# A nanobody against an archaeal archease

How does a small protein grip a surface that is partly oily and partly charged? At this site on an archaeal archease domain-containing protein, leucine, isoleucine and valine side chains lay among lysines and glutamates. A binder had to cover the nonpolar atoms without leaving polar groups stranded away from water.

The target had this sequence: MSAWTRPTTADIGLRVFSSSLDNLFCETTTGMQNLLMTKDSKVNINSIIRHSSQWNVSLRKNGTSDYEILLVKWLEEVLYRNEVHEEFLCELQIMIFDDDEYLNCNAQVDWVDSKLVEKGVEIKAVTSHELIIEQLKENQELGSKWEEVPSFVGPGWYCDIVFDI

The starting nanobody, 118 residues long, had this one: QVQLVESGGGLVQPGGSLRLSCVASGFTSSLAFMNWFRQAPGKEREFVAGVITLAAFDYYADSVKGRFTVSRDDAKNTVYLQMNSLKPEDTGVYYCKRTEIKSGDTLWGQGTQVTVSS

Predicted complex (target, then binder):
Amino acid sequence: MSAWTRPTTADIGLRVFSSSLDNLFCETTTGMQNLLMTKDSKVNINSIIRHSSQWNVSLRKNGTSDYEILLVKWLEEVLYRNEVHEEFLCELQIMIFDDDEYLNCNAQVDWVDSKLVEKGVEIKAVTSHELIIEQLKENQELGSKWEEVPSFVGPGWYCDIVFDI
Amino acid sequence: QVQLVESGGGLVQPGGSLRLSCVASGFTSSLAFMNWFRQAPGKEREFVAGVITLAAFDYYADSVKGRFTVSRDDAKNTVYLQMNSLKPEDTGVYYCKRTEIKSGDTLWGQGTQVTVSS
Repeated sequence: MSAWTRPTTADIGLRVFSSSLDNLFCETTTGMQNLLMTKDSKVNINSIIRHSSQWNVSLRKNGTSDYEILLVKWLEEVLYRNEVHEEFLCELQIMIFDDDEYLNCNAQVDWVDSKLVEKGVEIKAVTSHELIIEQLKENQELGSKWEEVPSFVGPGWYCDIVFDI
Repeated sequence: QVQLVESGGGLVQPGGSLRLSCVASGFTSSLAFMNWFRQAPGKEREFVAGVITLAAFDYYADSVKGRFTVSRDDAKNTVYLQMNSLKPEDTGVYYCKRTEIKSGDTLWGQGTQVTVSS
């Protein structure tokens, strides 16, 4: 996993680094799901019956691609599926693509019955505050002011995100 | 009273292993970062590895990935650092740090010495 906690006040912040935007969304989603379950549940989840689905969110374009808003919509969909449909995402592949009107996040998802997952941290909301998604070019450095978070050198993508708990 | 006590340090040869323990006493079970740091003589303290209590989230410095593993025993309020394939560069005093997430309250342990030398 390519995600680290970063200091916030009363919430949990992550910094995620990945080689592609698609994988960045995957790693961020996995980080969120790892907060939502206990360590024992993560070990046991491999023995629970899995179901496969496609989950999709879209964002109407206004002249530019807004990956931050798309990520929030996607993570809110994942939380909604867990809370309302009792579908706990445990594995995924994401394709992000752009058509004439929409920026799209299409996910192939494995999920388990949420009632069989022992819950960890409660996440009240995914916030857009301090949310950043940016591409790093080759040899571009992203330093860190936090002891817990390494520096990164591009090429790649990074995300800073805060979960309200 | 609240405290963190590290143990398990010692002298080991390169390629050896050690298991450090951090026992948290006086705390209620609550949401916290439990982090390991280390400091070599003449160097700044650096992050090693950490976990979030009550969750399935752990994280590592690049220099220790694949060699070190953090784990927990919640019944004993204890966090462990399993250190394998030790190198002279791993020498230092290892500290446990607990940060209560809701309040930001932070506590450090006293440290345990790890020396990797032939």

I have numbered residues sequentially along each chain, without an antibody scheme. The structures were all predicted, and every effect was computed from them, never measured. A script chose the substitutions, and each trial was compared with the best design up to that point, which I call the parent sequence.

## The CDR2 loop and the target's helix

Trial 1 combined Asn35Thr and Ala56Ser, and the pair was predicted to be deleterious. The binder's Ala56 had rested against the target's Asn34, Met37 and Lys42, with backbone hydrogen bonds to Asn34 and Met37. Serine kept those bonds but stopped packing against Asn34. The binder's position 35 also lost a faint contact with the target's Glu148, so either change could have been responsible.

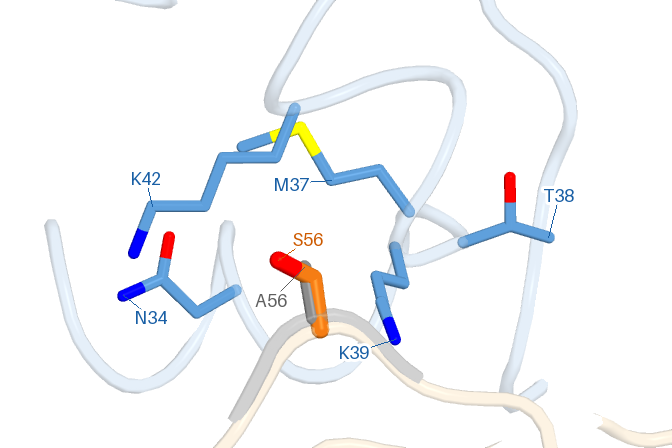
Ala56Ser near the target's Asn34, Met37 and Lys42, with the old side chain gray, the new one orange and target residues blue. In every panel, a dashed line is a polar contact in that particular model; the text follows the consensus of the predictions, so the two can differ.

In trial 2, Leu54Trp with Ala56Ile was strongly disfavored by the calculation. Leu54 had only grazed the target, whereas tryptophan lay against its Ile12, Gly120 and Val121 and hydrogen-bonded to the backbone of Leu35. Meanwhile, Ile56 lost alanine's backbone bonds, and the binder's Ile52 left the target's Thr5 and Ile12. The added bulk probably displaced the loop.

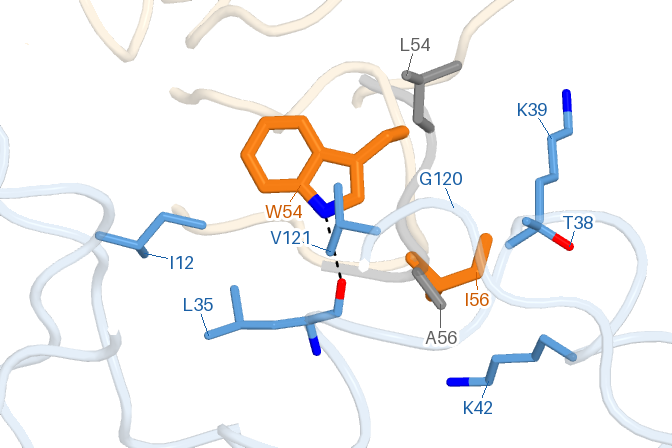
Ala56Ile and Leu54Trp with the target's Ile12, Leu35, Lys39, Lys42 and Val121.

Ala56Met and Lys102Phe, in trial 3, were predicted to be highly deleterious. No reliable complex emerged, so I had no new contacts to read. Methionine may have crowded alanine's spot, but the variant also gave up the binder's Lys102, which had packed against and hydrogen-bonded to the target's Ile165.

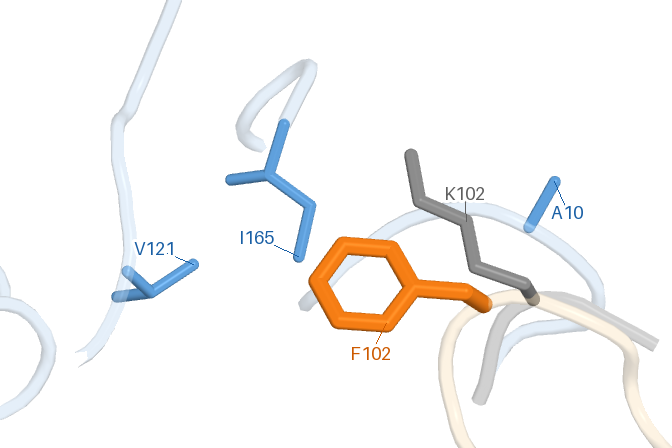
Lys102Phe near the target's Ala10, Val121 and Ile165.

Trial 4 made a single substitution, Phe57Tyr, which the calculation strongly disfavored. The binder's Phe57 sat between a strand and a helix of the target, touching Ala3, Thr5, Leu14, Gly31, Asn34 and Leu35. Tyrosine kept most of this packing and hydrogen-bonded to the backbone of Ala3, while the neighboring Ala56 stopped packing against Asn34. My inference was that a close-fitting, largely nonpolar pocket had little room for a hydroxyl, even one with a partner.

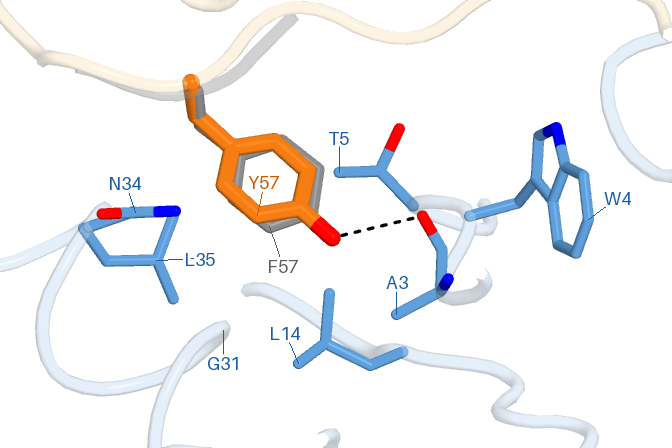
Phe57Tyr among the target's Ala3, Thr5, Leu14, Gly31, Asn34 and Leu35.

For trial 5, Phe33Ile with Phe57Trp, the prediction was deleterious. Tryptophan still reached the target's Leu14, Gly31 and Asn34, but no longer Met1, Ala3, Thr5 or Leu35. The binder's position 33 lost its contact with Thr5 too. The larger ring appeared to seat poorly, although this pair could not separate the two effects.

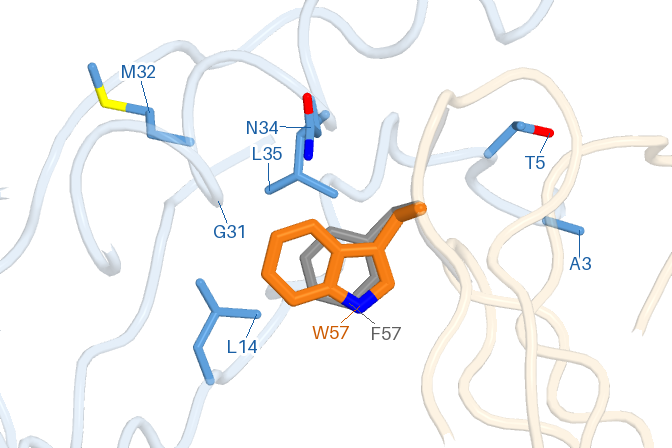
Phe57Trp near the target's Thr5, Leu14, Gly31, Asn34 and Leu35.

## CDR3, CDR1 and the target's strands

Trial 6 introduced Glu100Asp, which was predicted to be neutral, so the parent sequence stayed. Neither acid made a lasting contact with the target, and shortening the side chain preserved its charge. A salt bridge appeared between the binder's Lys97 and the target's Glu148, but that bridge had also formed in disfavored variants.

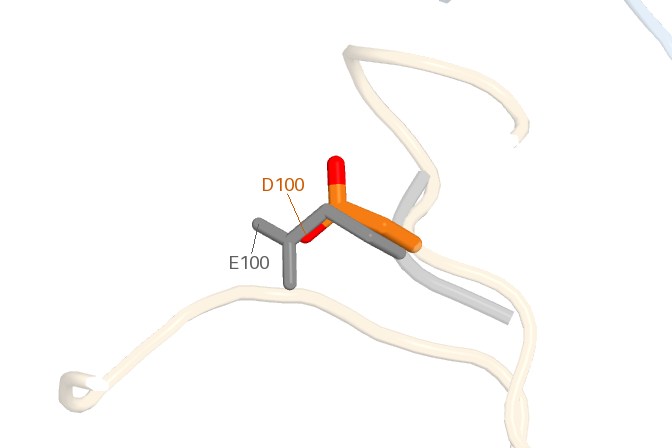
Glu100Asp, with no target residue close enough to be drawn.

The calculation strongly disfavored trial 7, Phe33Val with Ile52Lys, and gave no trustworthy binding pose. In the parent sequence both residues had packed against the target's Thr5, and Ile52 also covered Ile12. Burying a lysine's charge there would plausibly be costly, though the smaller residue at 33 may have contributed.

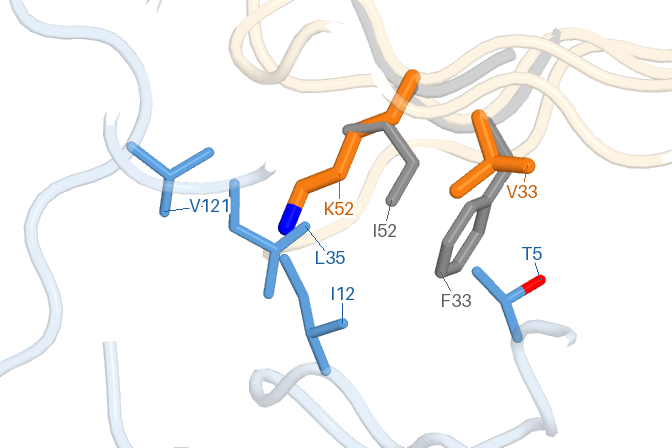
Ile52Lys and Phe33Val laid onto the parent's pose, near the target's Thr5, Ile12, Leu35 and Val121.

Trial 8 paired Tyr59Ser with Lys102Gly, came out neutral in the prediction, and was not kept. Serine still touched the target's Trp4 but lost tyrosine's packing and hydrogen bond with Thr5. Glycine exchanged the lysine's contacts with Ile165 for a backbone bond to the target's Thr9. Neither long side chain seemed essential, although a gain could have masked a loss.

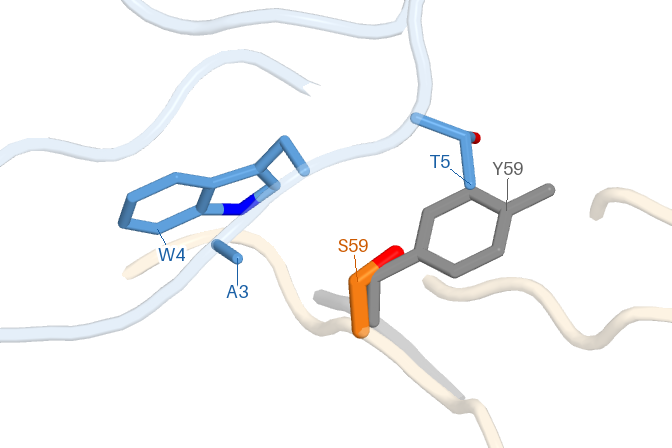
Tyr59Ser beside the target's Ala3, Trp4 and Thr5.

Ala56Ser and Phe57Tyr together made trial 9, and the predicted effect was severely deleterious. The complex could not be modelled with confidence. Each substitution added a hydroxyl where the parent sequence fitted closely against the target's helix, and the tyrosine alone had already been very costly.

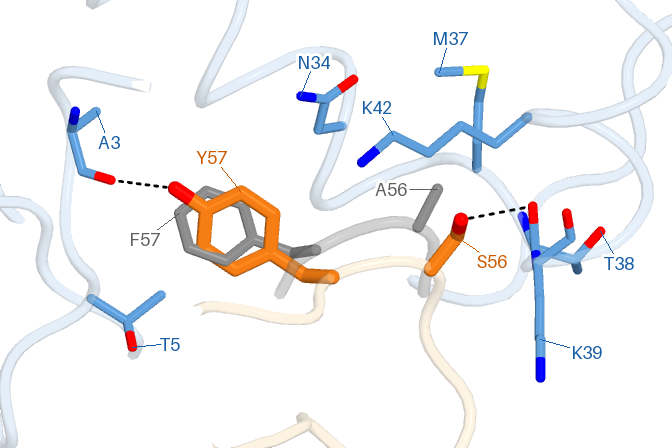
Phe57Tyr and Ala56Ser near the target's Ala3, Thr5, Asn34, Met37 and Lys42.

In trial 10, Leu31Met was heavily disfavored by the calculation. Methionine kept leucine's contact with the target's Val121 and reached on to Ile12, which the binder's Ile52 then stopped touching. The longer chain may have competed with its neighbor, but the contacts hardly explained so large a penalty.

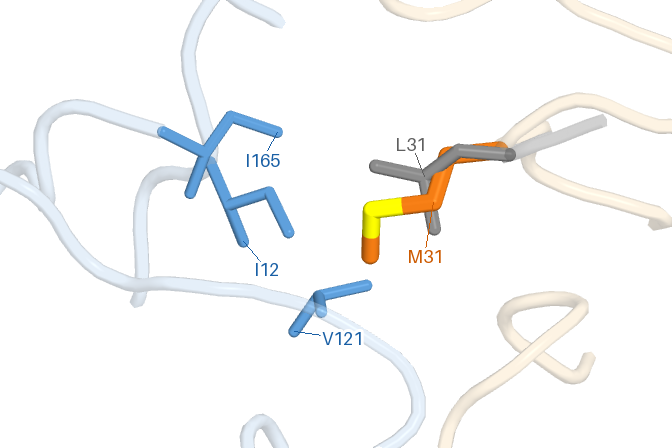
Leu31Met near the target's Ile12, Val121 and Ile165.

Trial 11, Tyr59Ala, was predicted to be beneficial and became the new parent sequence. Alanine gave up tyrosine's contacts with the target's Thr5 and stayed against Trp4. Now look at its neighbors: the binder's Phe47 and Phe57 both gained packing against Trp4, and Phe57 formed a backbone hydrogen bond with Asn34. Removing the ring apparently let them settle closer. Serine might have offered similar room, but it had been tried only alongside another substitution.

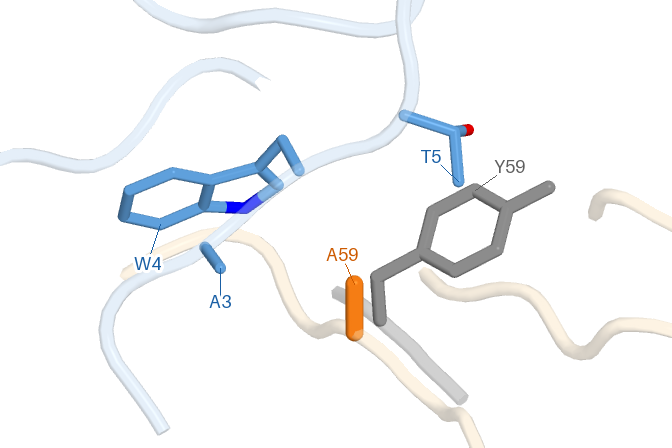
Tyr59Ala beside the target's Ala3, Trp4 and Thr5.

## Between helix and strand

With Ala59 in place, trial 12 tested Phe57Trp alone, and the calculation strongly disfavored it. Tryptophan retained much of the packing but lost the target's Gly31 and the backbone bond to Asn34. Elsewhere, the binder's Phe47 came off Trp4 and its Ile52 came off Thr5. As with tyrosine, a larger side chain seemed to disturb the fit around it.

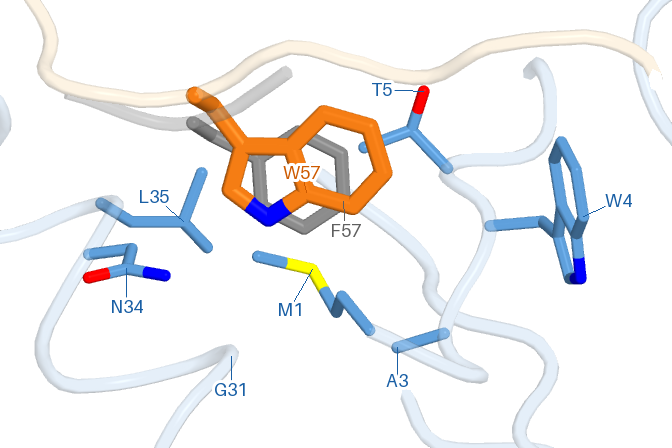
Phe57Trp among the target's Ala3, Trp4, Thr5, Gly31, Asn34 and Leu35.

A large deleterious effect was predicted for trial 13, Ala56Val with Phe57Arg. The binder's position on the target became uncertain, so I could reason only from the old contacts. Valine brought a branch to alanine's place against Asn34 and Met37, and arginine brought a charge to the pocket lined by Leu14 and Leu35. Either could have spoiled the fit.

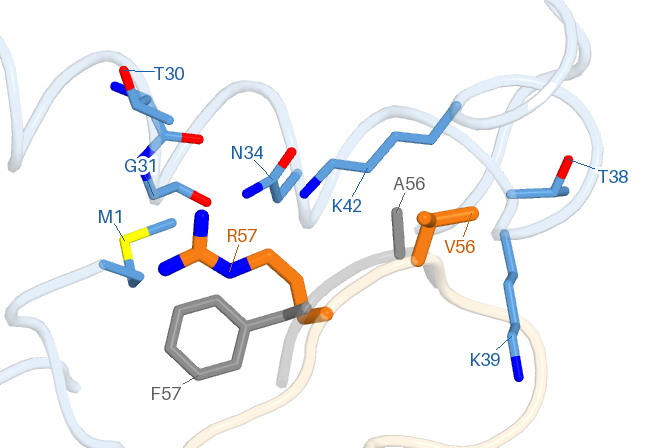
Phe57Arg and Ala56Val laid onto the parent's pose, near the target's Gly31, Asn34, Lys39 and Lys42.

## Around the target's Thr5, Ile12 and Val121

Trial 14 combined Phe33Val and Ile101Pro, which were predicted to be highly deleterious. Valine still touched the target's Thr5. Proline kept isoleucine's contact with Ile12, added Ile165 and formed a backbone bond with Asp11, while the binder's Phe57 lost Leu35. Proline might have constrained CDR3 awkwardly, but these contacts offered no clear explanation.

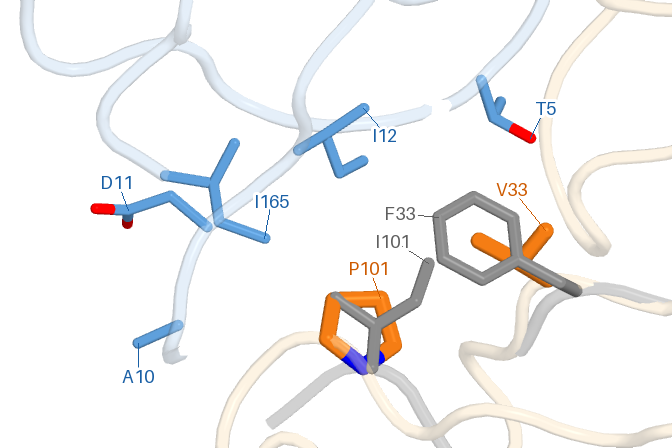
Ile101Pro and Phe33Val with the target's Thr5, Ala10, Asp11, Ile12 and Ile165.

Phe33Asn stood alone in trial 15 and was strongly disfavored by the calculation, leaving no dependable pose. Phenylalanine had packed against the target's Thr5. A small amide offers less nonpolar surface and needs hydrogen-bond partners, which this spot may not have supplied.

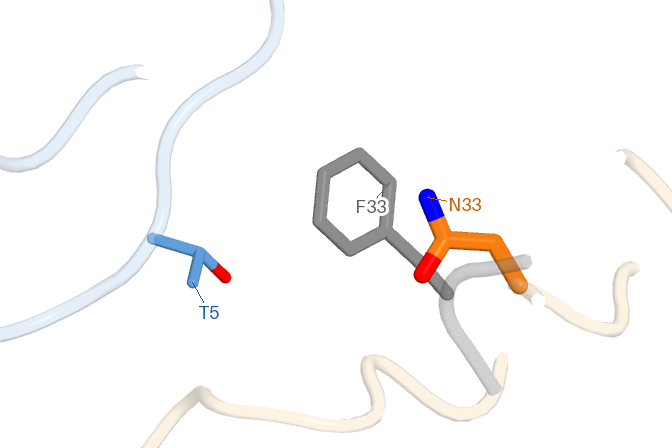
Phe33Asn beside the target's Thr5.

Trial 16 brought together Phe33Ile and Ala55Thr; the pair was predicted to be beneficial and was carried into the parent sequence. Isoleucine preserved the packing against the target's Thr5, suggesting that a ring was not required there. Threonine kept alanine's contact with Leu35 and also reached Val121, perhaps filling a small gap. Neither substitution was tried alone, so the credit belonged to the pair.

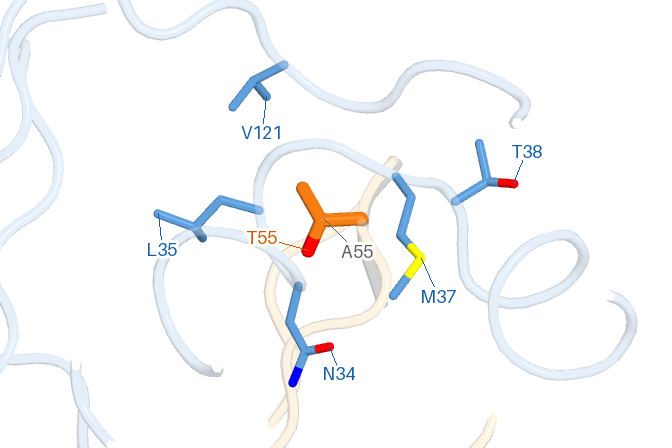
Ala55Thr near the target's Asn34, Leu35, Met37, Thr38 and Val121.

In trial 17, the calculation strongly disfavored Leu54Ser with Ile101Asn. Serine, like leucine, merely brushed the target's Met37, Thr38 and Gly120. Asparagine kept the backbone bond to Ala10 but lost isoleucine's packing against Ile12. Uncovering that nonpolar side chain was a plausible cause, though serine may also have altered the CDR2 loop.

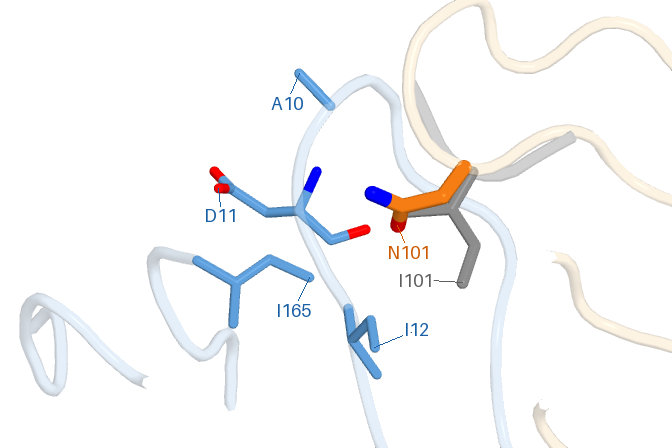
Ile101Asn near the target's Ala10, Asp11, Ile12 and Ile165.

## The whole interface

The best design came from trial 16 and carried Phe33Ile, Ala55Thr and Tyr59Ala. It was strongly favored over the start, with a confidently predicted interface, although real binding remained untested.

Its sequence was: QVQLVESGGGLVQPGGSLRLSCVASGFTSSLAIMNWFRQAPGKEREFVAGVITLTAFDAYADSVKGRFTVSRDDAKNTVYLQMNSLKPEDTGVYYCKRTEIKSGDTLWGQGTQVTVSS

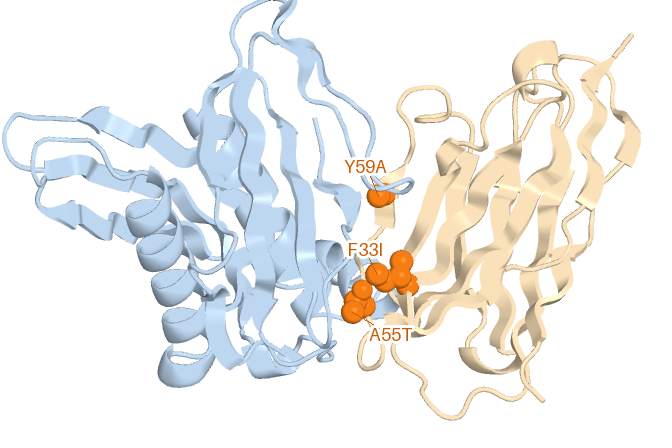
The final complex, with the target pale blue, the binder pale orange and side chains that differ from the start as orange spheres.

So what did this target want? The predictions favored a close fit by CDR2, with phenylalanine at 57 between the target's helix and strand. Alanine at 56 lay against Asn34 and Met37, and every variant replacing it was disfavored, though each carried a second substitution. At 59, alanine was preferred to tyrosine beside Trp4.

Around that core, the calculation favored nonpolar cover: the binder's Leu31 on Val121, Ile33 and Ile52 on Thr5, and Ile52 and Ile101 on Ile12, with Thr55 spanning Leu35 and Val121. The binder's Phe37, Phe47, Arg45 and Lys97 met the target's Glu147 and Glu148, the last two through salt bridges, but these positions were never varied.

The predictions argued most directly against tyrosine or tryptophan at 57, methionine at 31 and asparagine at 33. Less directly, they argued against enlarging 56, charging 52, or placing proline or asparagine at 101. A new contact helped little in these models when it came at the expense of the fit of its neighbors.